# Tuning a nanobody against a PPOX class F420-dependent oxidoreductase

The starting design was a 115-residue nanobody, seated across loops, a strand and a helix end of a PPOX class F420-dependent oxidoreductase from Chloroflexota.

Target: MPLPLPEAARALLNKPAAHALVVTTNKDGSPHATLVWVEERDGAVTFNTATGRRKWFNMRRNPHILVSVQDPDAPRTYAVFEGDAVMSEEGANDQINRLSKKYTGRESYGGFNDRERRVSVRLDLSRITGMGPWIVK

Starting nanobody: QVQLVESGGALVQPGGSLRLSCAASGFTISFAVVRWYRQAPGKEREWVAGMDGFFDHRSYEDSVKGRFTISRDDARNTVYLQMNSLKPEDTAVYYCNVVRSREYWGQGTQVTVSS

Backbone model:
């Protein structure tokens, strides 16, 4: 059963200046880390990627990931969301448009191309670690 | 006190260039989302350019792409808009917008492109 997302974590994820470091596992077991735009949606940590990216292949093989978010207003605090990635192409174009507006102001994402399809990723949360009000005592 | 102050607006001839500045005080622009908007007479305010606070990712409205460049100097706490190949349709009041936990707007600076 996915862990519910605390209210403080929802607030963090919705900050326009908050960015996520996504850690996936390569085929050889080594970590792969990339920075992405992030949002809270329907009580979950979500982000967007595309078909053919390293993290996309990694999550197809092993959906267990970390999503780390530092608080841009309190740099000593950060949340690490751990869980299983659930990928979908449905609604992914709408999501990247929302993220484009959040992080640049552009209502239509400018990076659409014919070589890839957008993929929305929702985290079925199993654990939160880090430092801040999102840590349950 | 938090402030955003734009400067650099002027009257220029078509084909000319201007550099707008937006100086922030009372907070740091580090990691902030920075944007430029403009409002022409009788029209709604429209987004012109935006820059992510973390990635070197810059985005532009289609009619200014290739002519305008948004940039930032975090050490000077200032956002810039370099405007080249200016056209009469670029005539507008230009507004700086900076977003961290709150959204801040400048007062605007007038750009007029006229022969």

Numbering is sequential along each chain, not by an antibody scheme. CDR2 covered target His19, Leu35 and Trp37, while CDR3 reached target Pro16, Pro72 and Asp73. CDR1 met target Pro16 and the helix end around Tyr103. From the nanobody's framework, Trp47 hydrogen-bonded to the backbone of target Thr104, and Asp62 formed a salt bridge with target Arg106.

All structures and outcomes here come from comparing computed models, not from measurements. Each design was built on the best one so far, called the baseline.

## 1. Val33→Trp and Arg35→Tyr

In CDR1, Val33 rested against target Pro16 and Tyr103, and Arg35 hydrogen-bonded to the backbone of target Lys101 and Lys102. Introducing both aromatics sharply lowered predicted binding. No reliable pose emerged, so crowding is only a guess, and neither mutation can be blamed alone.

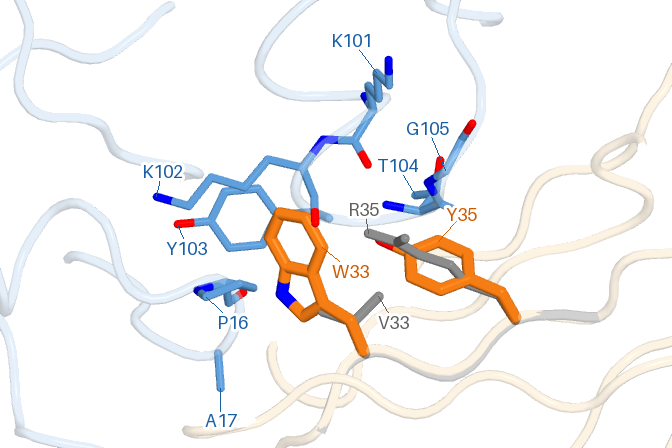
Val33→Trp and Arg35→Tyr overlaid on the baseline pose near target Pro16 and Tyr103, with old side chains gray, new ones orange and target residues blue. The close-ups each come from a single predicted structure, whose polar contacts are dashed; the text goes by what most predictions agree on, which may be fewer bonds.

## 2. Val33→Ile and His57→Phe

Val33 touched target Pro16 and Tyr103, while His57 in CDR2 leaned on target Trp37. With these mutations installed, the nanobody was predicted to be a superior binder and became the baseline. Ile33 kept the same partners, and Phe57 reached target Thr104 as well as Trp37. Fuller hydrophobic packing at either position may explain the gain.

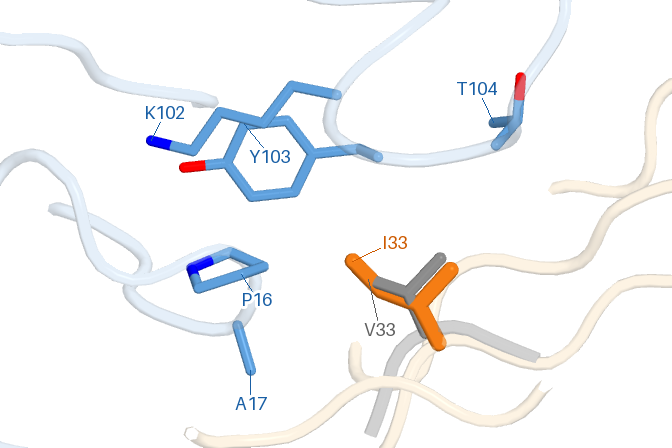
Val33→Ile beside target Pro16, Ala17 and Tyr103.

## 3. Ile33→Phe, Arg35→Thr and Asp52→His

Ile33 lay against target Pro16 and Tyr103, Arg35 bonded to the target's helix backbone, and Asp52 in CDR2 hydrogen-bonded to target His19 and Trp37. In predicted binding, this set was a large step backward. The nanobody could not be placed with confidence. Added bulk or lost hydrogen bonds could be responsible.

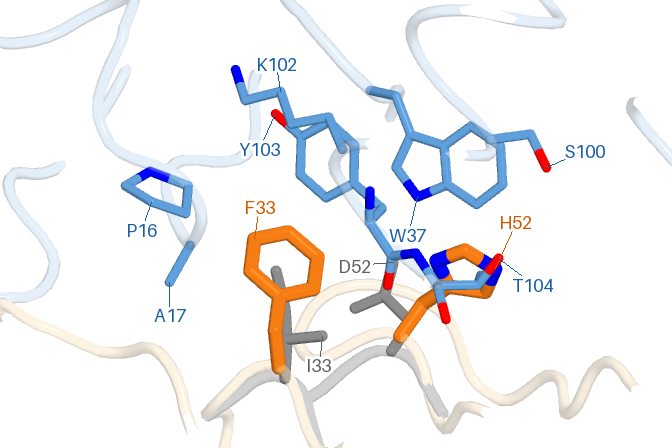
Ile33→Phe and Asp52→His overlaid on the baseline pose near target Pro16, Trp37 and Tyr103.

## 4. Val34→Leu, Phe54→Leu and Phe55→Leu

Val34 in CDR1 had no consistent target contact. Both CDR2 phenylalanines touched target His19 and Leu35, with Phe55 extending to Val36 and Trp37. Modelled binding improved, and all three mutations were carried forward.

Leu34 still had no steady partner, Leu54 kept target His19, and Leu55 kept target His19, Leu35 and Trp37. Arg35 lost its hydrogen bonds to the target backbone. Smaller side chains may have fitted more comfortably, but the contacts alone do not explain the gain.

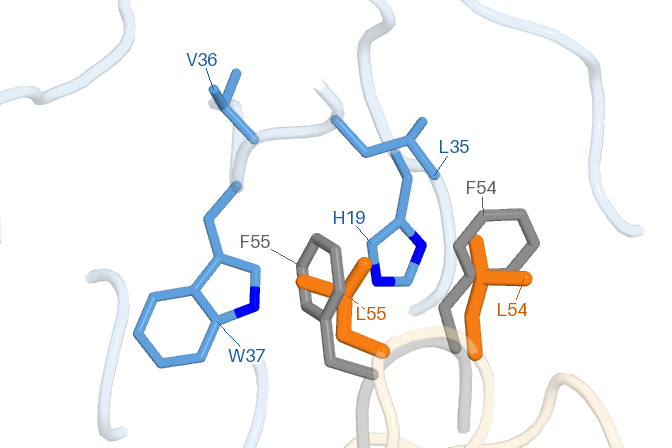
Phe54→Leu and Phe55→Leu near target His19, Leu35 and Trp37.

## 5. Ile33→Leu, Leu55→Tyr and Ser59→His

Ile33 now touched target Tyr103, Leu55 covered target His19, Leu35 and Trp37, and Ser59 in CDR2 met target Thr104 and Arg106. Introducing the trio lowered predicted binding.

Leu33 added target Pro16 and Ala17, and Tyr55 bonded to the backbone of target Leu35. However, Tyr55 left target Trp37, His59 left target Arg106, and Phe57 lost its packing. A disturbed CDR2 probably outweighed the additions.

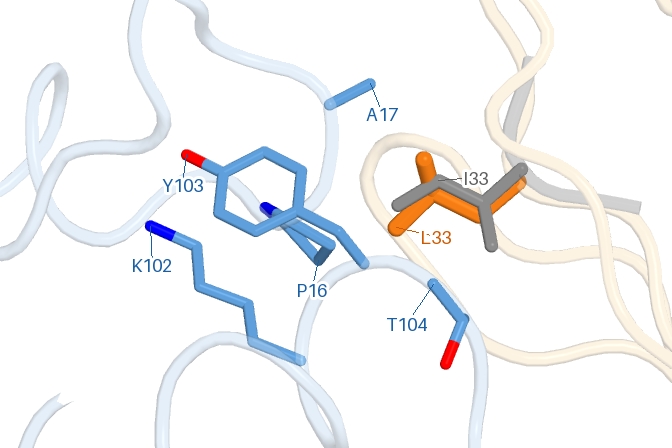
Ile33→Leu beside target Pro16, Ala17 and Tyr103.

## 6. Leu55→Tyr and Ser59→Arg

Leu55 sat on the patch around target Leu35, and Ser59 beside target Thr104 and Arg106. With this pair installed, the nanobody was modelled as a far inferior binder. Tyr55 hydrogen-bonded to the backbone of target Leu35 and Val36, but Trp47 lost its packing against target Thr104. Arg59 kept serine's neighbours, so repulsion from target Arg106 is plausible, though tyrosine may share the blame.

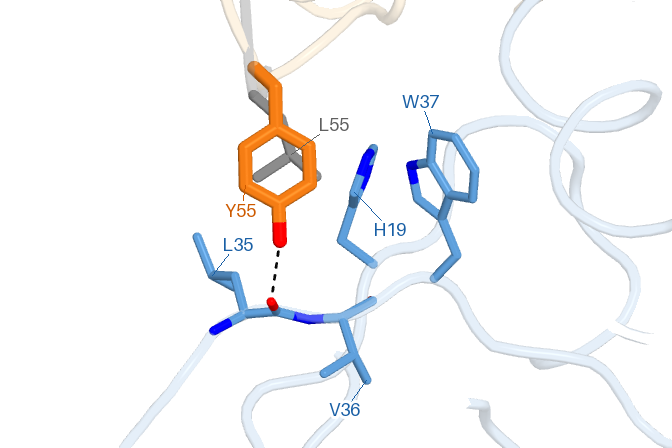
Leu55→Tyr near target His19, Leu35, Val36 and Trp37.

## 7. Gly50→Ile

Gly50 in CDR2 only grazed target Thr104. For predicted binding, isoleucine was a major step backward, and no dependable pose was found. Glycine's lack of a side chain probably lets the target's helix end approach closely.

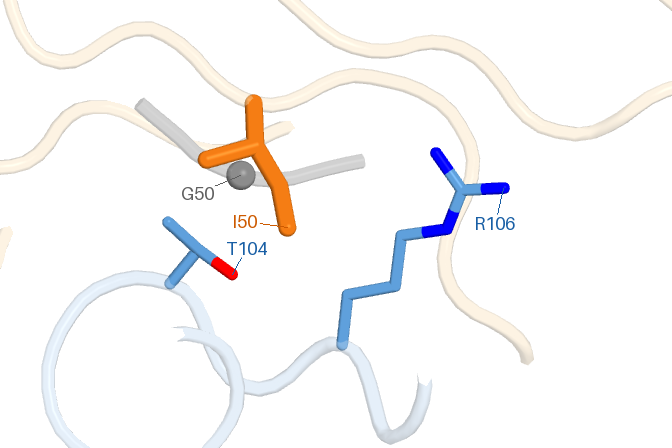
Gly50→Ile beside target Thr104 and Arg106.

## 8. Asp52→Trp and Arg100→Leu

Asp52 hydrogen-bonded to target His19 and Trp37, and Arg100 in CDR3 to the backbone of target Pro72. Computed binding deteriorated badly, leaving the pose uncertain. Neither replacement could reproduce the original polar chemistry, and tryptophan may also have been too large.

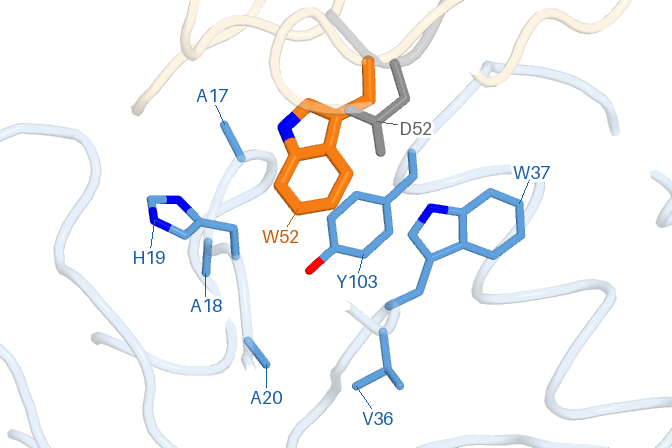
Asp52→Trp among target His19, Trp37 and Tyr103.

## 9. Ser101→Asp

Ser101 in CDR3 hydrogen-bonded to target Asp73. Introducing aspartate left predicted binding essentially intact, and the baseline kept serine. The hydrogen bond gave way to neighbouring negative charges, which would normally be unfavourable. The contacts do not explain this tolerance.

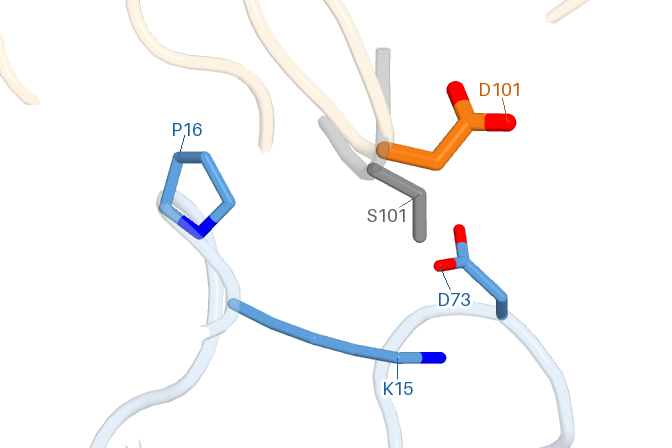
Ser101→Asp near target Lys15, Pro16 and Asp73.

## 10. Leu55→Met

Leu55 contacted target His19, Leu35 and Trp37. With methionine installed, the nanobody was predicted to be a roughly equivalent binder, so leucine stayed. Met55 held target His19 and Leu35 but not Trp37, suggesting that a similarly sized hydrophobic side chain was enough.

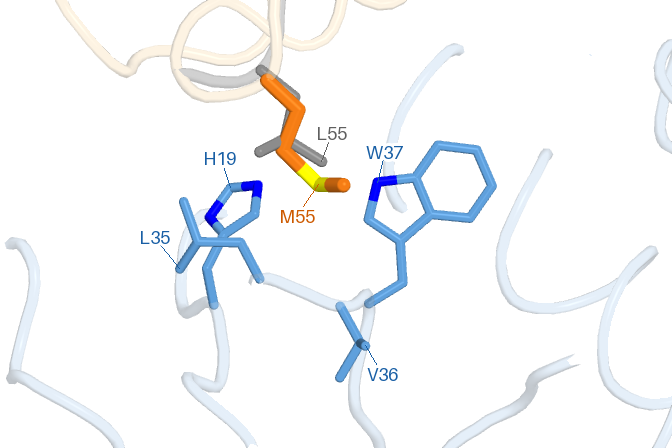
Leu55→Met near target His19, Leu35 and Trp37.

## 11. Leu54→Asn and Arg100→Val

Leu54 rested on target His19, and Arg100 bonded to the backbone of target Pro72. In terms of expected binding, the pair was a step backward. Asn54 still touched target His19, while Val100 merely brushed the target's loops. The lost hydrogen bond is a likely cost, although a more polar position 54 could also matter.

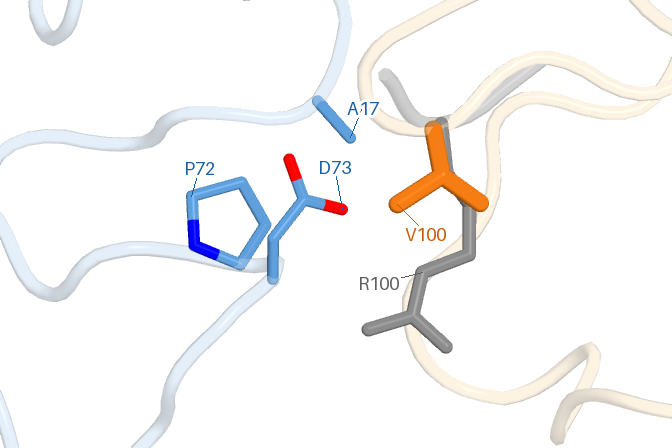
Arg100→Val near target Ala17, Pro72 and Asp73.

## 12. Ile33→Glu and Asp52→Tyr

Both original residues touched target Tyr103, and Asp52 also bonded to target His19 and Trp37. Predicted binding fell steeply from the baseline, with no trustworthy pose. A charge in a hydrophobic spot, a ring replacing a compact hydrogen-bond acceptor, or both may have spoiled the fit.

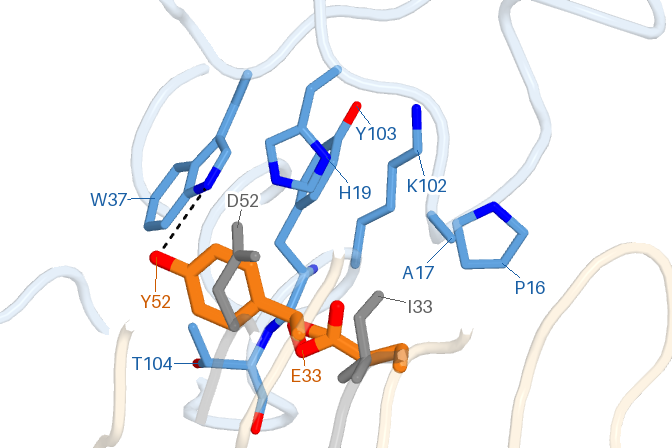
Ile33→Glu and Asp52→Tyr near target His19, Trp37 and Tyr103.

## 13. Gly50→Ser

Gly50 made only glancing contact with target Thr104. Introducing serine greatly lowered modelled binding. Ser50 gained a hydrogen bond to that threonine's backbone, but Trp47 stopped packing against it, and Ser59 lost both target Thr104 and Arg106. Even a small side chain apparently cost its neighbours their fit.

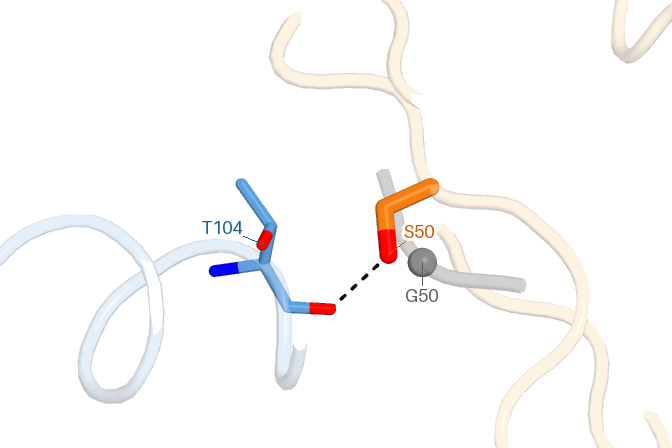
Gly50→Ser beside target Thr104.

## 14. Ile33→Pro, Phe57→Tyr and Val99→Pro

Ile33 touched target Tyr103, Phe57 met target Trp37 and Thr104, and Val99 in CDR3 lay on target Pro16. With all three installed, the nanobody was computed to bind about equally well, and the baseline stood.

Pro33 added target Pro16 and Ala17, while Tyr57 and Pro99 kept the existing partners. Arg35 regained its bonds to the target backbone, but Trp47 and Ser59 lost packing against target Thr104. Gains and losses may have cancelled.

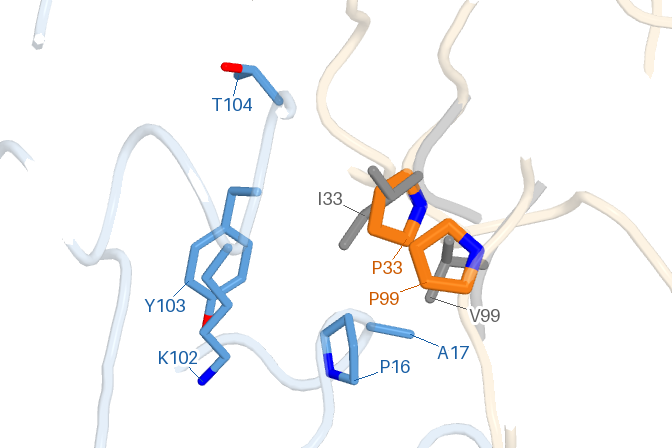
Ile33→Pro and Val99→Pro near target Pro16, Ala17 and Tyr103.

## 15. Val99→Ala

Val99 rested against target Pro16. In predicted binding, alanine was an improvement, and it was kept. Ala99 retained that contact, while Arg100 gained packing and a backbone-to-backbone hydrogen bond with target Ala17, and Ser101 bonded to target Lys15. Trimming the side chain probably let CDR3 settle closer to this loop.

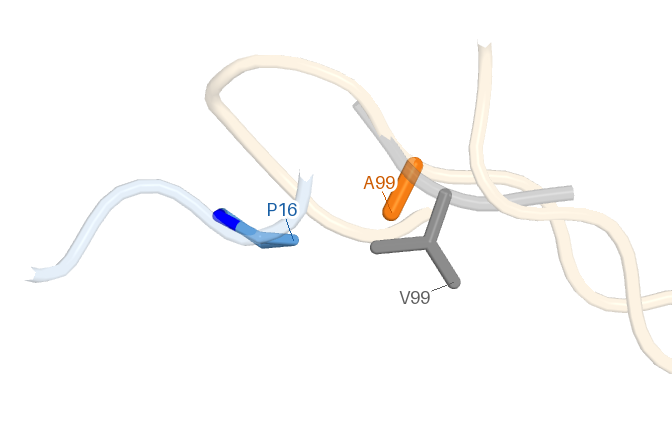
Val99→Ala against target Pro16.

## The final design and what the target wants

Design 15 was the best overall, predicted to bind far better than the start and with a confidently modelled interface. It carried Val33→Ile, Val34→Leu, Phe54→Leu, Phe55→Leu, His57→Phe and Val99→Ala.

Final nanobody: QVQLVESGGALVQPGGSLRLSCAASGFTISFAILRWYRQAPGKEREWVAGMDGLLDFRSYEDSVKGRFTISRDDARNTVYLQMNSLKPEDTAVYYCNVARSREYWGQGTQVTVSS

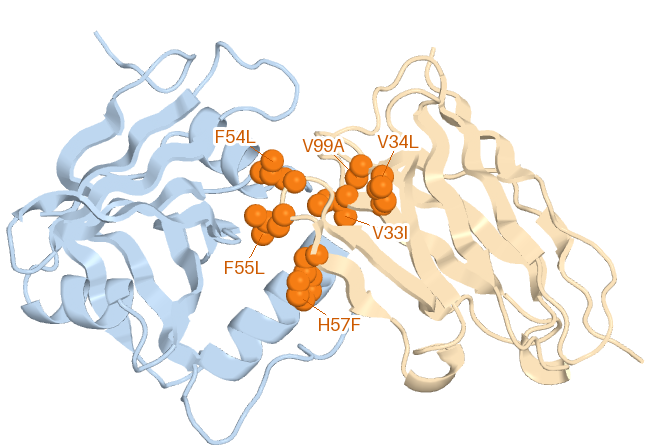
The final complex, with the target pale blue, the nanobody pale orange and side chains that differ from the start as orange spheres.

The predictions favored a close fit with modest hydrophobic side chains: isoleucine at 33 against target Tyr103, leucine at 54 on target His19, and leucine or methionine at 55 over target Leu35. An aromatic ring at 57 suited target Trp37 and Thr104. Most of these choices arrived in combinations, so the cleanest evidence was for small residues elsewhere: glycine at 50 and alanine at 99.

The favored designs also kept their polar anchors: Asp52 for target His19 and Trp37, Arg100 for target Pro72 and Asp73, and Trp47 and Asp62 around target Thr104 and Arg106. Arg35 stayed too, although its hydrogen bonds appeared dispensable.

The predictions argued against adding a side chain at 50 and, less directly, against aromatics or a negative charge at 33, rings at 52, tyrosine at 55 and large residues at 59. They did not favor a new hydrogen bond when it came at the expense of packing around target Thr104.